# Changing a nanobody against PhoU

The target is the phosphate-specific transport system accessory protein PhoU from Parvularcula.

Target sequence: MNQADGADRESRMPFGLLKSVAGRLDKVDIALATMGGLVEQQVADAIAAFERGDVLLAEEVRLRDTEVDRHERLIEREVVAILEDRRPGGESLRRAMTAIKLAAEMERVGDLSKNIAKRTTVLADLEDIDATRRVVPTVARMGRRALTQFGESLDSLFRGNAAAALAVREADDQIDDLYNSIFREILVSMGQYAAGVLMGTHLVFVAKNFERIGDHATNIAERVHYTLTGEELTEERPKTDTTSVTALSSV

Starting nanobody, numbered sequentially: ELQLVESGGGLVQAGGSLTVSCAASGSTFIAYLLGWSRQAPGKERELVAEIRSVSRTNYADTVKGRFTISRDNAKNTLYLQMNSLKPEDTAMYYCAASYFSGWSASNYQYWGQGTQVTVSG

A model of the two together, with the target as the first chain:
Amino acid sequence: MNQADGADRESRMPFGLLKSVAGRLDKVDIALATMGGLVEQQVADAIAAFERGDVLLAEEVRLRDTEVDRHERLIEREVVAILEDRRPGGESLRRAMTAIKLAAEMERVGDLSKNIAKRTTVLADLEDIDATRRVVPTVARMGRRALTQFGESLDSLFRGNAAAALAVREADDQIDDLYNSIFREILVSMGQYAAGVLMGTHLVFVAKNFERIGDHATNIAERVHYTLTGEELTEERPKTDTTSVTALSSV
Amino acid sequence: ELQLVESGGGLVQAGGSLTVSCAASGSTFIAYLLGWSRQAPGKERELVAEIRSVSRTNYADTVKGRFTISRDNAKNTLYLQMNSLKPEDTAMYYCAASYFSGWSASNYQYWGQGTQVTVSG
Repeated sequence: MNQADGADRESRMPFGLLKSVAGRLDKVDIALATMGGLVEQQVADAIAAFERGDVLLAEEVRLRDTEVDRHERLIEREVVAILEDRRPGGESLRRAMTAIKLAAEMERVGDLSKNIAKRTTVLADLEDIDATRRVVPTVARMGRRALTQFGESLDSLFRGNAAAALAVREADDQIDDLYNSIFREILVSMGQYAAGVLMGTHLVFVAKNFERIGDHATNIAERVHYTLTGEELTEERPKTDTTSVTALSSV
Repeated sequence: ELQLVESGGGLVQAGGSLTVSCAASGSTFIAYLLGWSRQAPGKERELVAEIRSVSRTNYADTVKGRFTISRDNAKNTLYLQMNSLKPEDTAMYYCAASYFSGWSASNYQYWGQGTQVTVSG
């Protein structure tokens, strides 16, 4: 009887982050999963709002960012409570500090989604320039790749899968390559049409925000890998932004 | 503790359509990977669809193109829209939830009681 109940409870815990802890770290893991789900929704809605020019959906993304912020603060409060408990065991402390760092990465992704939504509203007020407008589907496709990478980083966390975490890091080159291609395409459009400079500038910022979402997904995956293996990944991953160098050096 | 309650099952003609629903109460709904499994008489339970987020769904080959899983996080409700139903879709349909990603019924931690779907003809 009692062994069956104990086994059922242990099988319900997320791997890697909870197996030696009760109570407060269960709450932290649930808050992380909730925050992760909220931020995934924010990115998806920001992409949809941007691609469709949907100002109402963009406003909803902006307003819902307060829920992301609330969950970050919840995680911080629970970590403080753990630190005050007089049980500062090294494993519990490392897991608590990891949770704070993961929540910070997720909050940054939420902020980037909010910024994309703000630019969507601005873009909706601009006069449409065909050459510049043709870039929007490609930027949205970049956004969907960033969303996938972010989702995969969360899956590696909740499955406790170090190999999955490493795979997320290796995929970051695809987003960087897309960003460089989109940046070049927008520059050509802006050079041909002065009226397209303002729209093009906002499109570059949207694309950059999607590239930064990929960076934060990579940061999450690197933290997951360290938490699971005890080994830090080196700073050998590919460059995340070559637009300033590429634009200047190629002239 | 998360609790899951299915509804919407019933009798339907072959070629018809049916939507089953799963209402969740208790824990934070958006945190979960959600799925639908089914069990026909004399067969093992099989996972037919799962959804993590608006863009991350998976389907069993036997239902691809006919079934659509969706979730409404504001209403804490999971749906399965079943179109072009066949007699072999007759089964008890179960709602399931987990924090973990997975394509195996053994990875799900929370289960509903089930709702019967019967396809005649």

All structures and binding effects here are computed predictions, not measurements.

1. With S53K+R56Y, is binding tightened or loosened? In the binder's CDR2, S53 rests against target E40, while R56 forms salt bridges with target E40 and D155 and touches G151. Much loosened, the prediction says, and no reliable pose emerges. Losing arginine's charge between two acids is a plausible cause, though the bulkier residue at 53 may share the blame.

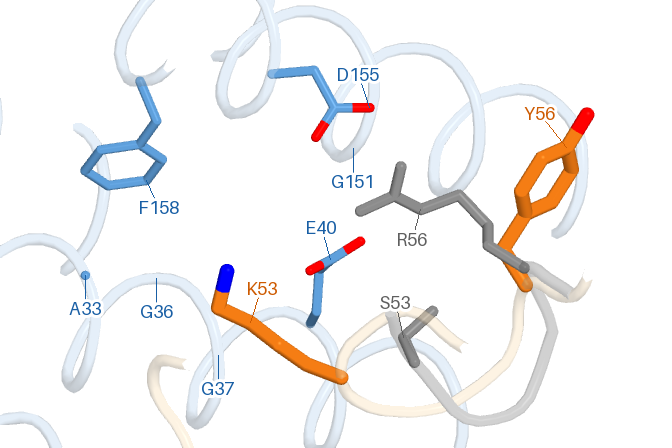
R56Y+S53K overlaid on the earlier pose near target E40 and D155, with old side chains gray, new ones orange and target residues blue. Only one of the repeated predictions is pictured each time, with dashes for its possible hydrogen bonds; the text follows the consensus of the predictions, so the two can differ.

2. Say we put V54N into CDR2, where valine only grazes target Q41 and A44. Gain, loss, or no real change in binding? A large predicted loss, with no dependable placement on the target. Such light contacts do not explain it; perhaps valine helps shape the loop.

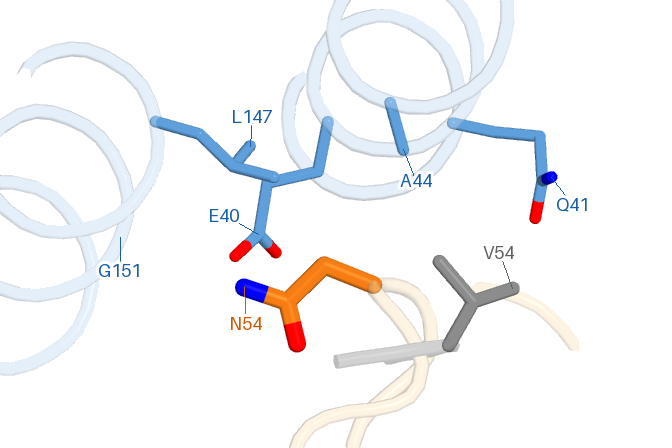
V54N overlaid on the earlier pose near target Q41 and A44.

3. How does L33F rate, at a CDR1 leucine with no lasting target contact? Neutral, most likely, for predicted binding, so the start remains the working design. The new ring meets target F158 and R159, the pose shifts, and binder R52 reaches target E40, G151 and L154. Extra contacts need not add up to a better design.

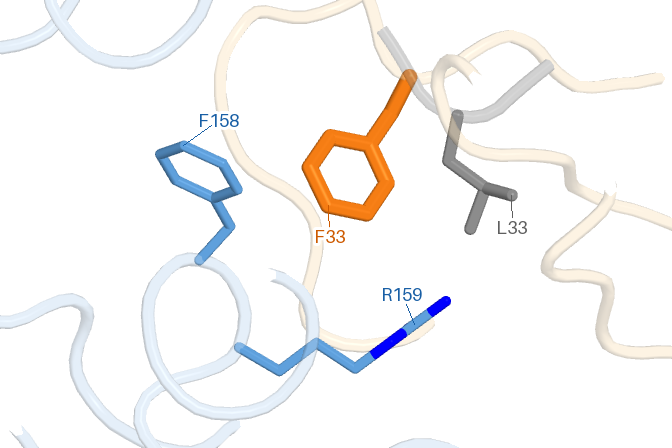
L33F beside target F158 and R159.

4. Does T28D+L33F tighten or loosen binding? In CDR1, T28 lies against target T34, while L33 has no steady partner. Binding is predicted to tighten, and both changes enter the working design. D28 brushes target I30 and T34, F33 meets target F158 and R159, and binder R52 gains a salt bridge to target E40. Since L33F alone is neutral, aspartate seems to make the difference, by itself or together with the ring.

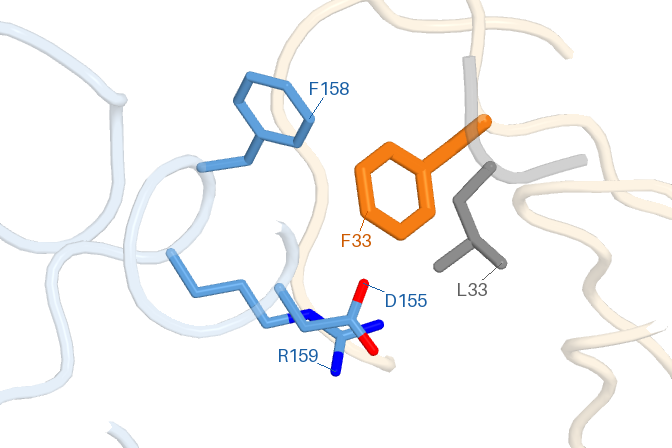
L33F with target D155, F158 and R159.

5. Suppose we make R52G+G102D. Binder R52 pairs with target E40 and leans on F158, while G102 in CDR3 just reaches target R159. Gain, loss, or neither? A heavy computed loss, leaving no trustworthy pose. Glycine at 52 would remove both a charge and a packing surface, but this pair alone cannot separate the two changes.

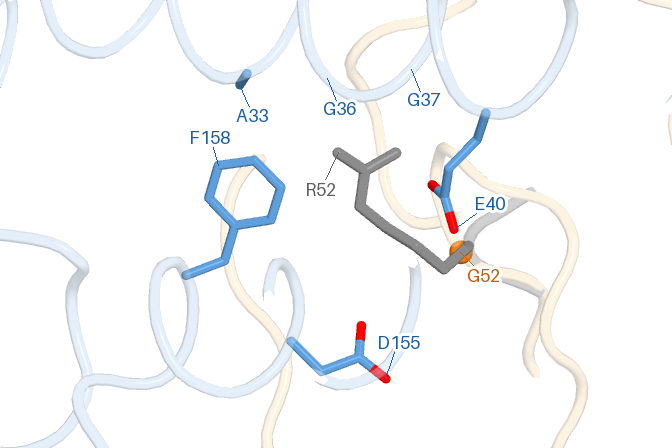
R52G overlaid on the earlier pose near target E40, D155 and F158.

6. How does G102D rate alone, replacing that glycine at the fringe of target R159? Beneficial, the prediction suggests, and it joins the working design. D102 still only skims R159, but binder F100 now settles against that arginine. An acid near a positive charge may help even without a salt bridge. The previous loss therefore points to R52G.

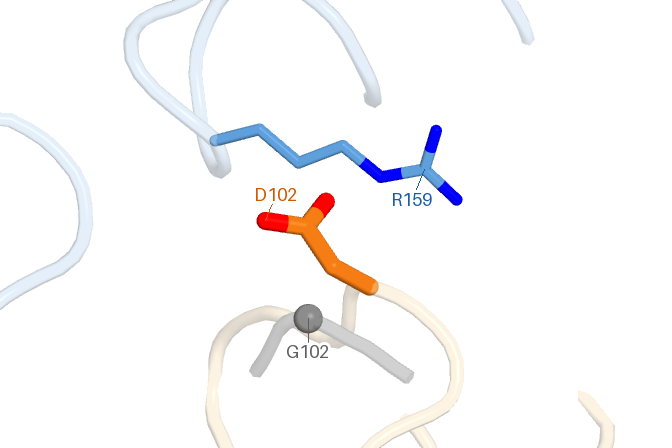
G102D beside target R159.

7. With F100M, which replaces a CDR3 ring lying against target F158 and R159, is binding tightened or loosened? Loosened, by the look of the model. Methionine contacts target F15 instead, and binder R56 picks up target E152. A flexible chain probably covers the original patch less well than a flat ring.

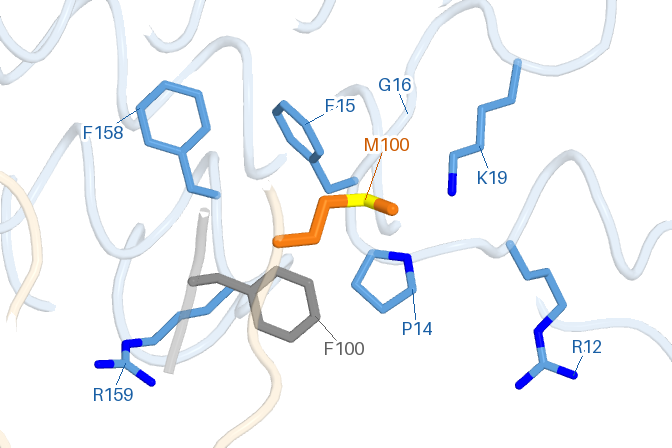
F100M among target F15, F158 and R159.

8. Say we introduce S53F, where the binder's serine hydrogen-bonds to target E40. Gain, loss, or no real change? A predicted loss. The ring reaches target G37, L154 and F158, but binder R52 loses its E40 salt bridge and sits near the like charge of target R159. The added bulk seems to upset the polar pairings around it.

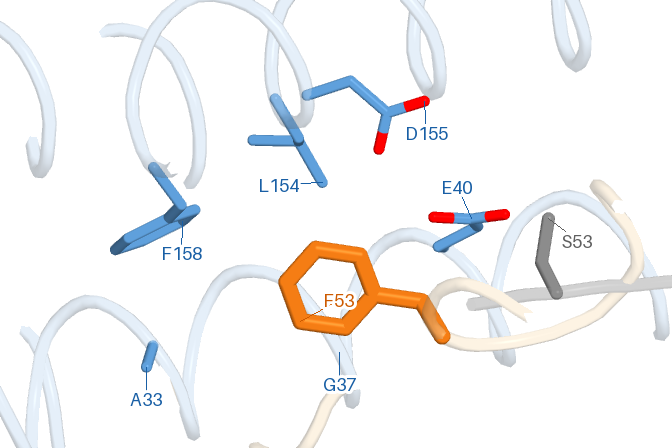
S53F near target G37, E40, L154 and F158, with the old binder overlaid on the new pose.

9. How should we rate F100E, again replacing the binder ring that contacts target F158 and R159? Very harmful, by prediction, and no convincing pose is found. Glutamate might seem a natural partner for arginine, but this result and the methionine suggest that the site prefers an aromatic surface.

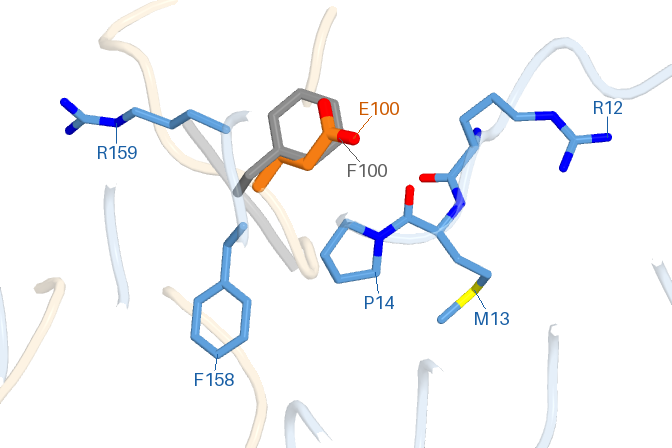
F100E overlaid on the earlier pose near target P14, F158 and R159.

10. Does S101A tighten or loosen binding, given this CDR3 serine's backbone hydrogen bond to target R159? Seemingly neither, in the model, so the working design keeps serine. Alanine makes only glancing contact with target F158 and R159, and the missing hydroxyl appears to matter little.

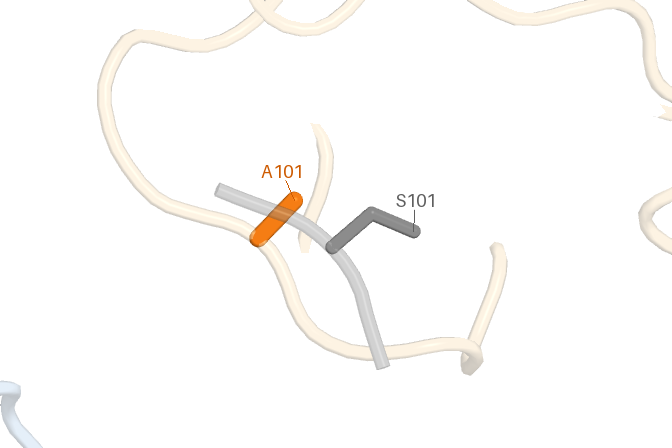
A close-up of S101A in the binder.

11. Suppose we build S53Y+S101R, replacing the binder serines that hydrogen-bond to target E40 and R159, respectively. Gain, loss, or neither? A computed loss. The pose moves: Y53 lies on target G36, G37 and E40, R101 grazes target F158, and binder F100 trades target R159 for D29. The result echoes the earlier ring at 53, although either change could be responsible.

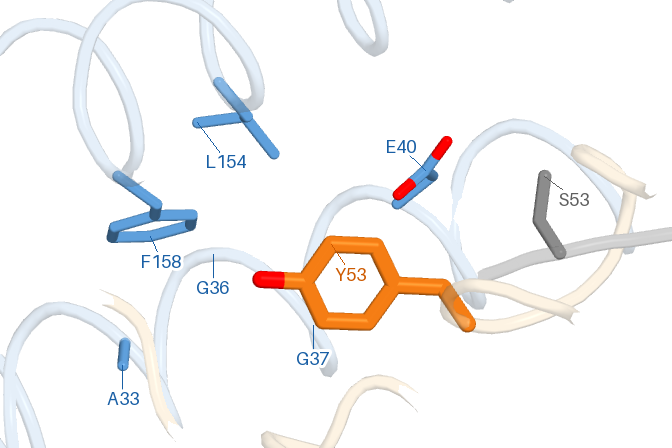
S53Y beside target G36, G37 and E40.

12. What is the verdict on F33R, at a binder ring now in light contact with target D155 and R159? Most likely harmful to predicted binding. Arginine finds no stable partner, the pose shifts, and binder W103 replaces F100 against target R159. Leucine and phenylalanine perform alike here, so the trouble may be a positive charge near R159.

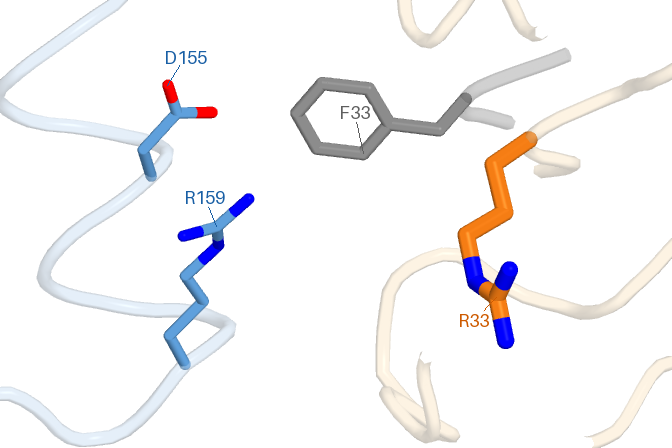
F33R near target D155 and R159.

13. With A31V+R56K, is binding tightened or loosened? Binder A31 sits against target A33 and T34, while R56 bridges target E40 and D155 and hydrogen-bonds to the G151 backbone. Greatly loosened, as modelled, with no credible pose. Valine may crowd a snug site, or lysine may fail to reproduce arginine's spread of hydrogen bonds. The two effects cannot be told apart.

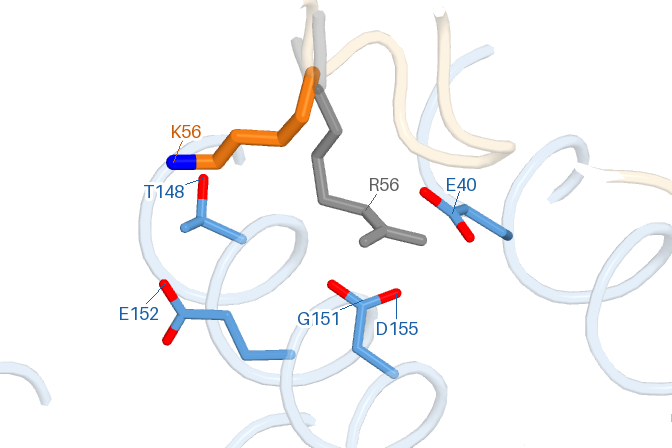
R56K overlaid on the earlier pose near target E40, G151 and D155.

14. Say we make Y99L in CDR3, where tyrosine touches target M13, P14, I30 and A33. Gain, loss, or no real change? A predicted gain, carried into the working design. Leucine nestles against target D29 and I30. Binder D28 gains a hydrogen bond to target T34, and binder I30 also closes on T34, although binder R52's salt bridge to target E40 and some packing by S53 and F100 disappear. The smaller side chain may let CDR1 seat more closely.

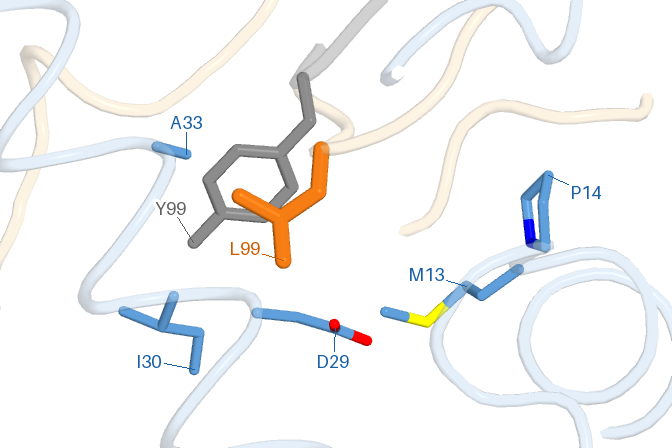
Y99L among target M13, P14, D29 and I30.

15. How does the reversal D28T rate, now that the binder's aspartate touches target I30 and hydrogen-bonds to T34? Harmful, the prediction indicates. Threonine keeps the I30 contact but not the bond. Binder N73 gains a hydrogen bond to target Q41, while L99 leaves target D29 and S101 loses its backbone bond to target F158. Aspartate is probably the better acceptor for T34.

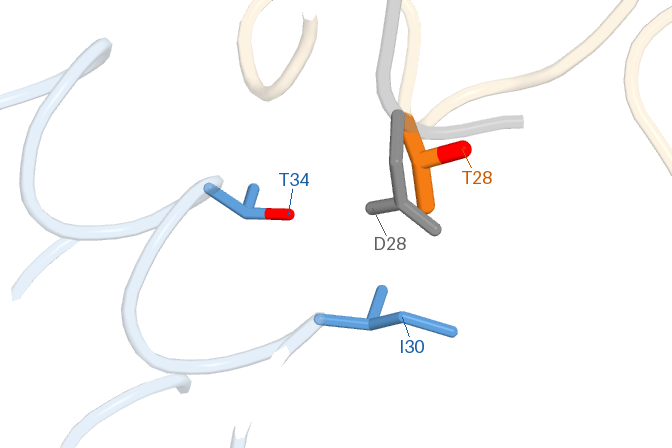
D28T beside target I30 and T34.

16. Is binding tightened or loosened by R52Q, where the binder's arginine now forms a salt bridge with target D155 and rests on F158? Sharply loosened, according to the model, which gives no reliable pose. Glutamine is polar but shorter and uncharged. As with glycine, the likely problem is lost charge and reach.

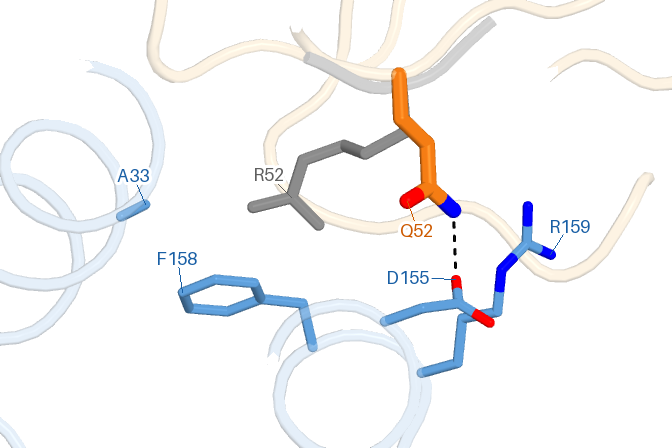
R52Q overlaid on the earlier pose near target D155 and F158.

17. Suppose we make E50D, shortening the CDR2 acid that forms a salt bridge with target R159. Gain, loss, or neither? A predicted loss. Aspartate keeps the bridge, so the contacts offer no explanation; perhaps the longer glutamate makes it with less strain.

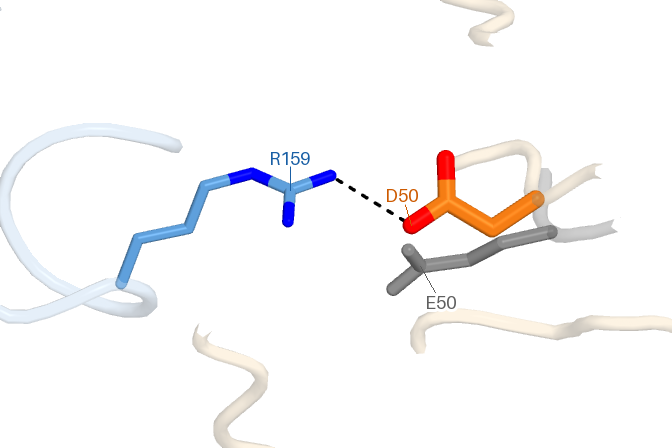
E50D beside target R159.

The best overall is design 14, which carries T28D+L33F+Y99L+G102D. It is predicted to bind far better than the start, with a confidently modelled interface.

Final sequence: ELQLVESGGGLVQAGGSLTVSCAASGSDFIAYFLGWSRQAPGKERELVAEIRSVSRTNYADTVKGRFTISRDNAKNTLYLQMNSLKPEDTAMYYCAASLFSDWSASNYQYWGQGTQVTVSG

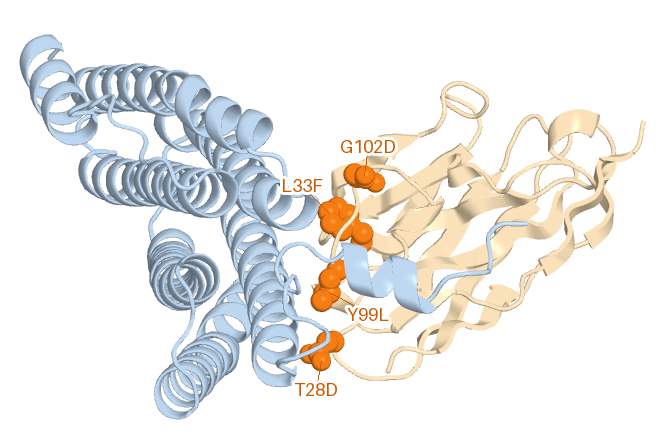
The final complex, with the target pale blue, the binder pale orange and side chains that differ from the start as orange spheres.

For this target, the predictions favor a CDR2 that matches the local charges: R56 between target E40 and D155, R52 on target D155 and F158, and a full-length glutamate at 50 for target R159. Beside these, they prefer a small hydrogen-bonding serine at binder position 53 and valine at 54.

In CDR1, they favor aspartate at 28 for target T34, with binder I30 and A31 packed nearby and a hydrophobic residue at 33. In CDR3, they favor leucine at 99 against target D29 and I30, phenylalanine at 100 against target M13, P14 and F158, and aspartate at 102. Position 101 accepts serine or alanine.

The binder changes they disfavor are removing R52, placing a ring at 53, asparagine at 54 or arginine at 33, shortening E50, and giving up the ring at 100. Replacing R56 also looks risky, though it is only tested alongside other changes.